# Side chain by side chain: a minibinder for a bacterial dehydratase

The target is bacterial 3-hydroxydecyl-(acyl carrier protein) dehydratase.

Target sequence: MFSSDEICQLIPHAGAMCLIDFVEKWDKDSILCTTQTHQKQDNPLLSNGILHTSALIEYGAQAMAVHGALIAKESKEKMQKGYLAALRGIDFYQNAEINSVTSPLVIEATRRLASHGNMIYDFLITSEGENLISGRATVVAIFND

Starting minibinder: SDGFTKEEKERIEKFKKEKPEGLSIFQRSLLNILEGIEDIVKKDPSALQQYKNMKKIVDKLVN

Predicted starting complex, target first:
Amino acid sequence: MFSSDEICQLIPHAGAMCLIDFVEKWDKDSILCTTQTHQKQDNPLLSNGILHTSALIEYGAQAMAVHGALIAKESKEKMQKGYLAALRGIDFYQNAEINSVTSPLVIEATRRLASHGNMIYDFLITSEGENLISGRATVVAIFND
Amino acid sequence: SDGFTKEEKERIEKFKKEKPEGLSIFQRSLLNILEGIEDIVKKDPSALQQYKNMKKIVDKLVN
Repeated sequence: MFSSDEICQLIPHAGAMCLIDFVEKWDKDSILCTTQTHQKQDNPLLSNGILHTSALIEYGAQAMAVHGALIAKESKEKMQKGYLAALRGIDFYQNAEINSVTSPLVIEATRRLASHGNMIYDFLITSEGENLISGRATVVAIFND
Repeated sequence: SDGFTKEEKERIEKFKKEKPEGLSIFQRSLLNILEGIEDIVKKDPSALQQYKNMKKIVDKLVN
């Protein structure tokens, strides 16, 4: 399990831009994260005081980036930065104001394919077991020295 | 490789070639998300409102 401070050190996001509170569990294929940052008034993704469902794609992107960083750290490999490069498909289950959701968000990301630094992830974000958004994303690993 | 669509391969190559200087990782992520939703809208116009919502965020934080 990792706290917010530890998570923010694994990715280049800082302060309010680091959106994930906890890594609950992970393995080589998947990661499970939780957060309540969708409720914060200083959330950088707010637009006119509303956190829209499409903003949750960034939550998925950060979970995927954390997953890649954890794999690299465990394997004692050079730090890789994983970037969301494409979306294969997105299902928007609700057009709610996400900042009004009172329960934690649960972010699941599963790596389905990895080849030559290119990856496909499925992600699903829920709250109290209800789907908010799911999708499939392409992630590209970039080595920065 | 064989698991990637032609569109994904093109997006990957574009991403690798067009690393804009001066953008943070966070800003780069938001631009990529916006482009990704745009691709979805081309196939499914019902996603247009979600594109517009993300564009407001990008206009605020990137542009």

Every structure and every effect on binding described here is a computed prediction, not a measurement.

## Helices 1 and 2 along the target's strands

The first candidate brings two mutations to the binder, G3D and N32T. With both adopted, the target is predicted to be held more tightly. In helix 2, T32 keeps the hydrogen bond that N32 makes to the backbone of target L84, and extends its packing to A85 and A86. Threonine's methyl group plausibly suits this nonpolar stretch. Loop position 3 only grazes the target either way, though the pairing leaves the credit unassigned. This candidate becomes the template, the best design so far, on which further mutations are made.

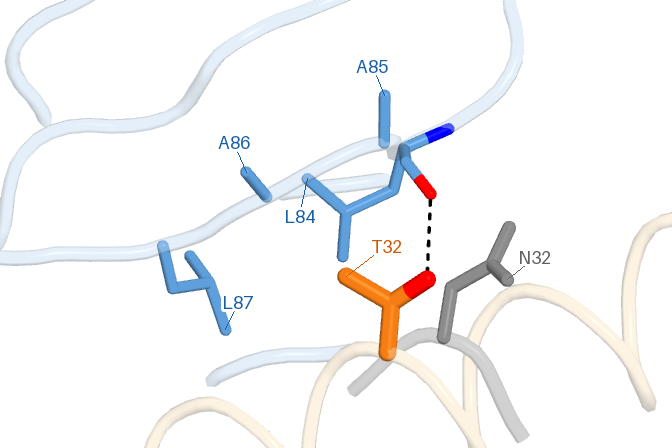
N32T beside target L84, A85, A86 and L87, with the old side chain in gray, the new one in orange and target residues in blue. In every panel, a dashed line is a polar contact in that particular model; the text counts only contacts that most of the models share.

Compared with the template, the binder carrying I40F shows about the same predicted affinity. In helix 2, I40 rests on target I90, and the larger ring reaches F92 as well. The added contact brings no clear benefit, so I40 stays.

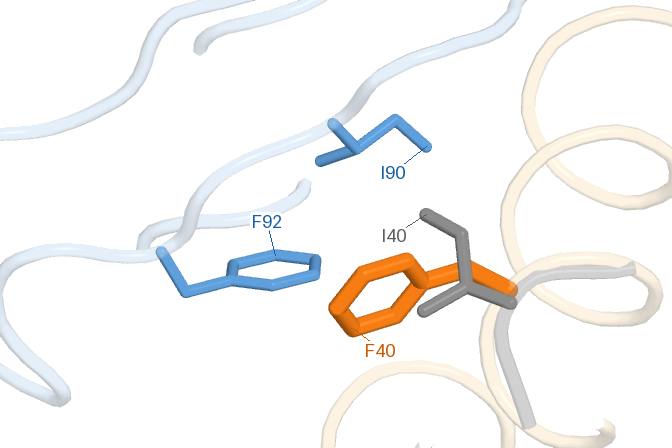
I40F with target I90 and F92.

R11D versus the template: predicted binding favors the candidate. Both side chains touch target A86 from helix 1, but aspartate adds a salt bridge to target R88. Binder E7 and D39 also gain contacts with that arginine. Swapping a positive charge for a negative one likely makes this patch more welcoming to R88. R11D joins the template.

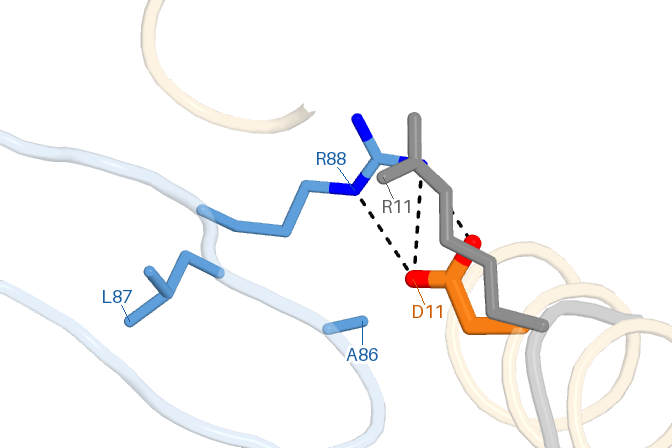
R11D with target A86, L87 and R88.

Applied to the template, E7R is neutral for modelled binding. This helix 1 position loses its salt bridge to target R88 and puts a positive charge beside it, while still packing there. The contacts don't explain why that costs so little. The template keeps E7.

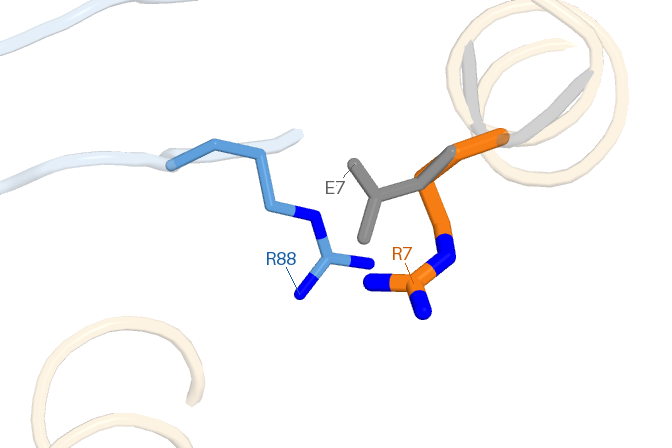
E7R next to target R88.

## Helices 2 and 3 against the target's loops and helix

Next come F26Y and N53S together, and predicted binding holds. In helix 2, Y26 retains target H13 and M17 but loses the phenylalanine's contacts with L45 and E58. In helix 3, S53 still touches target H52 but drops the hydrogen bond to it. New contacts from binder Q49 and Q50 to target H52 and T53 may compensate. Neither mutation is kept.

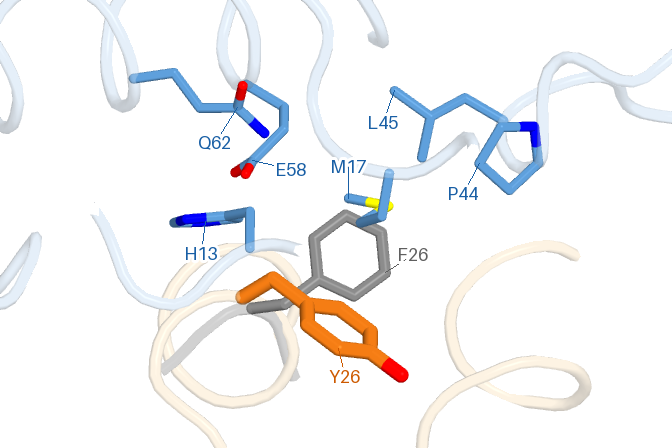
F26Y among target H13, M17, L45 and E58.

Should D3G and I37L be adopted, the target is expected to be held about as tightly. Glycine loosens the contact with target L113, while L37 in helix 2 keeps target F92 and lets go of target I57. Undoing G3D at no evident cost hints that N32T matters more in the first candidate, although the accompanying mutation clouds the comparison. The template is unchanged.

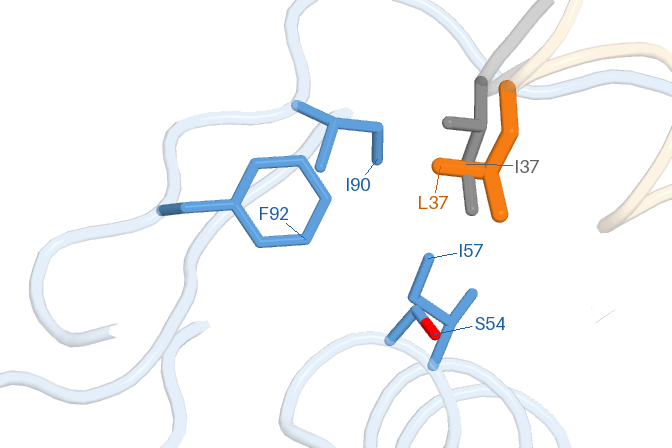
I37L with target S54, I57, I90 and F92.

Relative to the template, the K60R binder shows essentially no change in computed affinity. Near the end of helix 3, lysine only brushes target P44 and L46, whereas arginine hydrogen-bonds to the backbone of both. Such bonds may do little more than replace bonds to water. K60 stays.

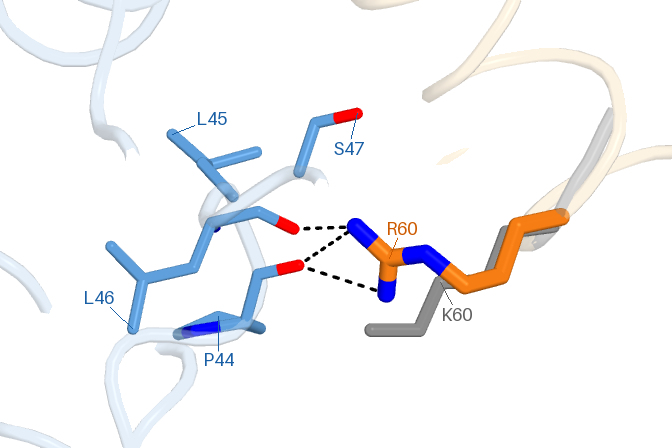
K60R beside target P44, L45, L46 and S47.

I37R against the template: in predicted binding, the template wins by a wide margin. Binder I37 sits against target I57 and F92, both hydrophobic. The arginine variant cannot be placed on the target with confidence, so its contacts are unknown. A reasonable inference is that this greasy spot accepts isoleucine or leucine but cannot accommodate a long, charged side chain. I37R is dropped.

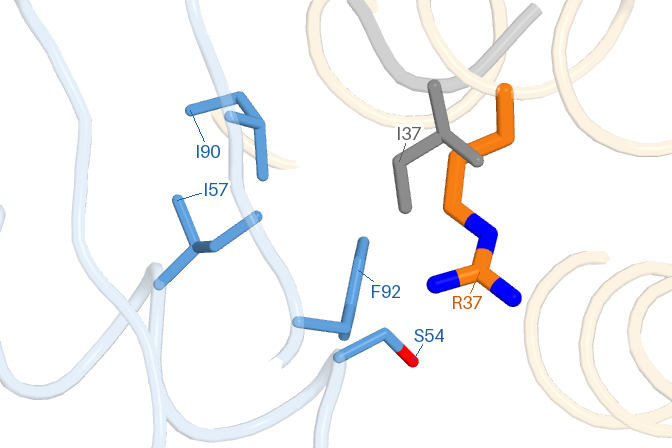
I37R with target S54, I57, I90 and F92.

Added to the template, the pair L23Y and Q50E is predicted to disfavor binding. Loop position 23 has no lasting contact with the target in either form. In helix 3, E50 preserves the glutamine's hydrogen bonds to target S54 and its packing against F92, but loses the bond to N95. Trading a neutral amide for a charge that cannot donate a hydrogen bond is a plausible cause, though an indirect effect of L23Y cannot be excluded. Both are set aside.

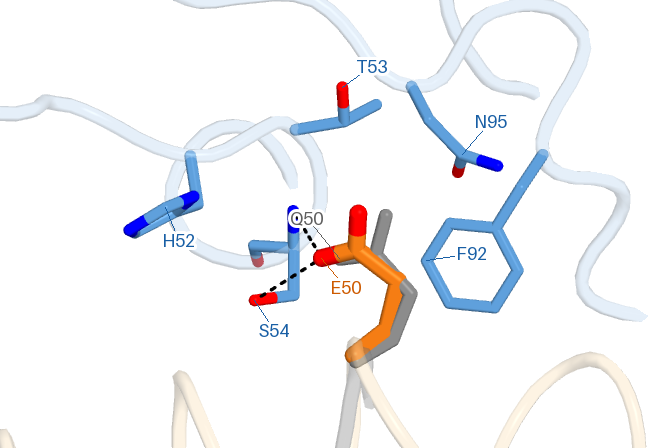
Q50E among target S54, F92 and N95.

For M54F, also in helix 3, modelled binding holds steady. Methionine lies against target S54, and phenylalanine touches A55 too. There seems to be room for a ring but little reward for it, so M54 remains.

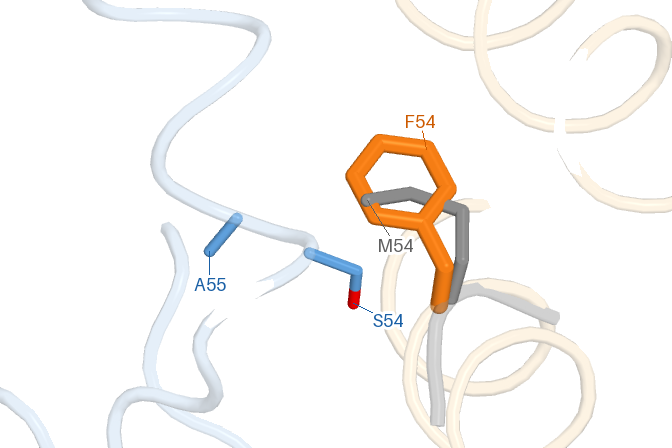
M54F with target S54 and A55.

## Helix 2 around target Y83 and E58

With R28I in place, the binder is predicted to grip the target more tightly. Arginine only skims target Y83, while isoleucine settles against it. Binder K19 also gains contacts with target Y83 and I142. A compact hydrophobic side chain probably covers the aromatic ring better than a flexible, charged one does here. R28I enters the template.

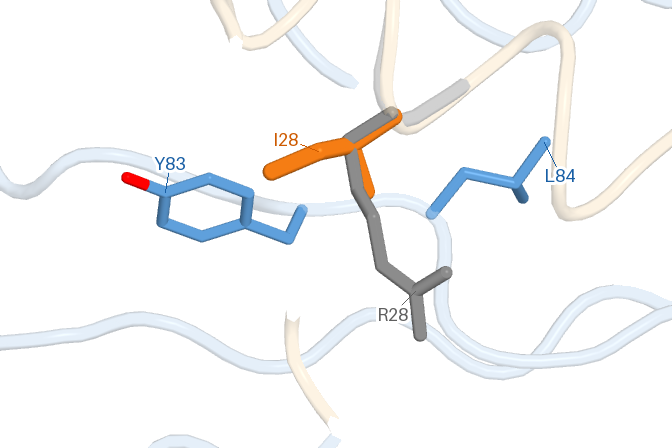
R28I beside target Y83 and L84.

Compared with this new template, the candidate carrying S1T and I33V loses predicted affinity. At the binder's N-terminus, T1 makes glancing contact with target S115, where serine has no steady partner. Binder I33 nestles among target I57, E58, L84 and L87, and valine, one carbon smaller, reaches only I57 and L87. An underfilled pocket is the likelier explanation, though the mutations are not tested separately. Neither carries forward.

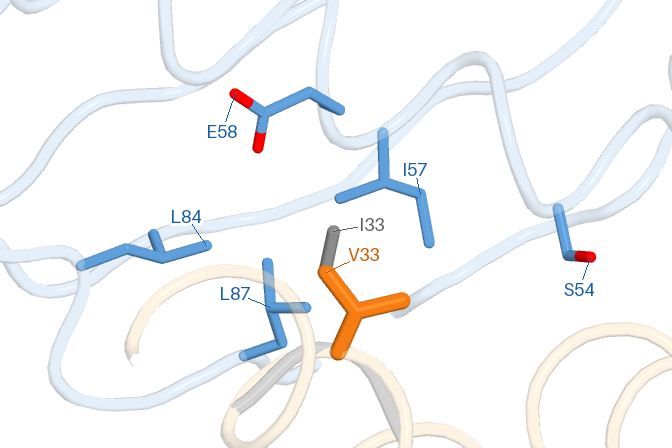
I33V among target I57, E58, L84 and L87.

S29Y versus the template: the advantage in computed binding goes to the template. Serine hydrogen-bonds to target E58 and touches L84. Tyrosine spreads across target H13, E58, A61, Y83 and L84 and bonds to the backbone of G82, but gives up the hydrogen bond to E58. That bond may be worth more than the added surface, or the ring may crowd the site. S29 stays.

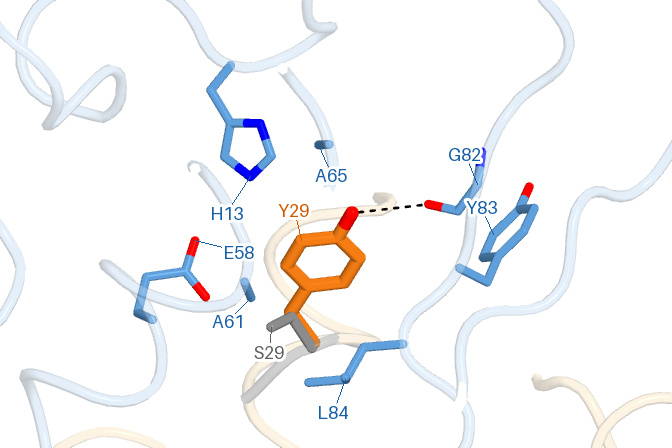
S29Y surrounded by target H13, E58, A61, G82, Y83 and L84.

## Helix 3, helix 1 and the binder's loops

On the template, N53V is predicted to be binding-neutral. Valine still leans on target H52 but cannot make the asparagine's hydrogen bond. Together with the earlier candidate containing N53S, this suggests the bond is dispensable. N53 is retained.

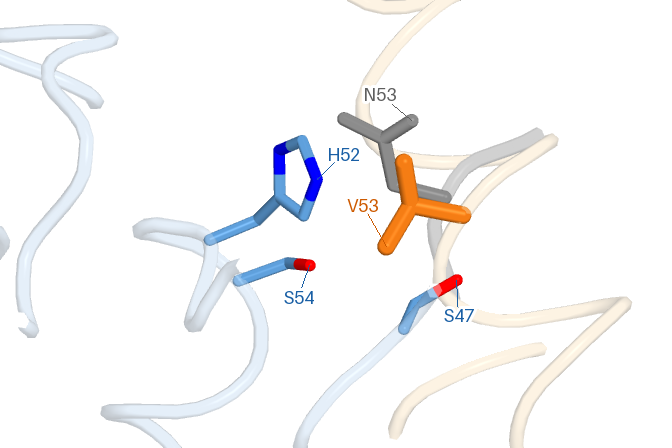
N53V with target S47, H52 and S54.

In the case of K19F, expected binding stays level. From the loop between helices 1 and 2, either side chain contacts target Y83 and I142, so lysine's hydrocarbon stem may already supply what a ring would. Binder I25 loses its contact with target K81, and the mutation is not kept.

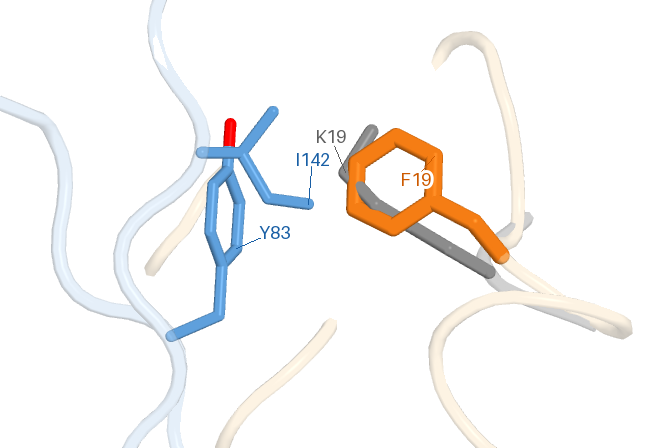
K19F beside target Y83 and I142.

If E8Q is adopted, the target is predicted to be held about equally well. Both side chains lie against target I120 from helix 1, a contact that apparently needs no charge. E8 remains.

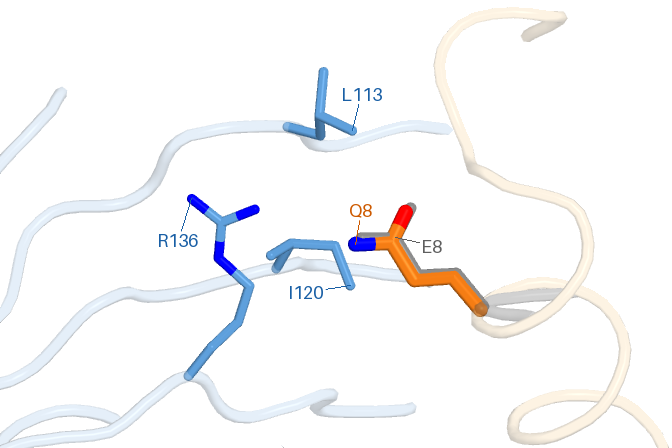
E8Q with target L113, I120 and R136.

Next to the template, the D3Y binder shows no real change in modelled affinity. Aspartate rests against target L113, whereas the bigger tyrosine hardly meets it. This loop position appears tolerant, and D3 stays.

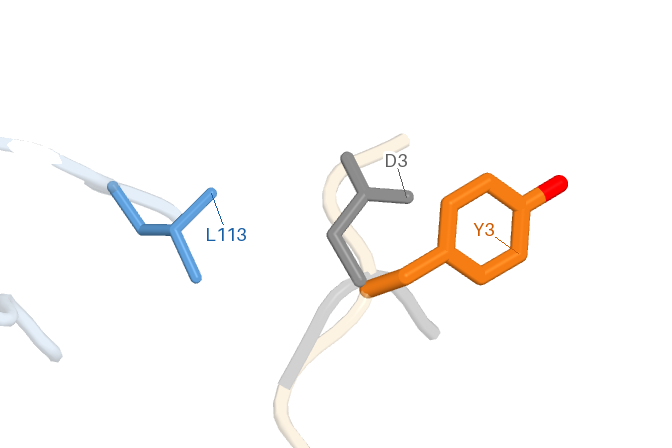
D3Y next to target L113.

## The whole interface

The best design overall carries G3D, R11D, R28I and N32T, and its predicted binding is far better than that of the start. Its interface is modelled with confidence.

Final sequence: SDDFTKEEKEDIEKFKKEKPEGLSIFQISLLTILEGIEDIVKKDPSALQQYKNMKKIVDKLVN

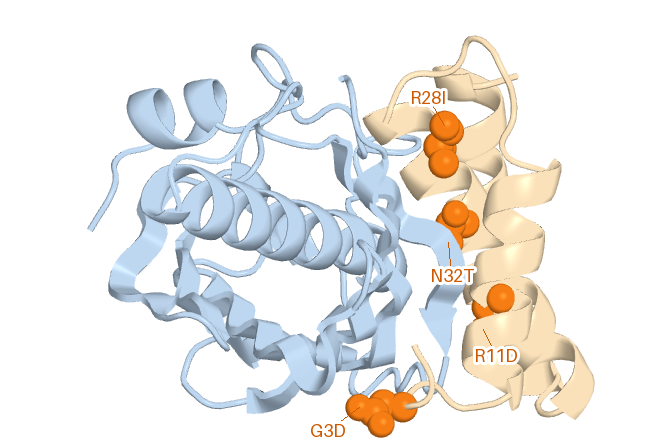
The final complex, with the target in pale blue, the binder in pale orange and the side chains that differ from the start as orange spheres.

The predictions favor a helix 2 that fits closely against the target's strand and helix. That means a hydrophobic residue at binder position 28 for target Y83, and a small hydrogen-bonding one at 29 for target E58. Position 37 suits an aliphatic side chain facing target F92. Paired mutations also point, less firmly, to threonine at 32 along target L84 to L87 and a full-sized isoleucine at 33.

Around target R88, the predictions favor aspartate over arginine at binder position 11. Binder E7 and D39 form salt bridges there too, though the one from E7 appears optional. Binder F4, I12 and F15 lay hydrophobic side chains over the target's strands, but are never varied. On helix 3, a neutral amide at 50 seems best suited to bond with both target S54 and N95.

The predictions argue most strongly against arginine at binder position 37, then against a bulky ring at 29, and probably against a shorter side chain at 33 or an acid at 50. Extra contacts from positions 40, 54 and 60 bring no clear predicted gain, so matching size and chemistry to each site appears to count for more than touching more of the target.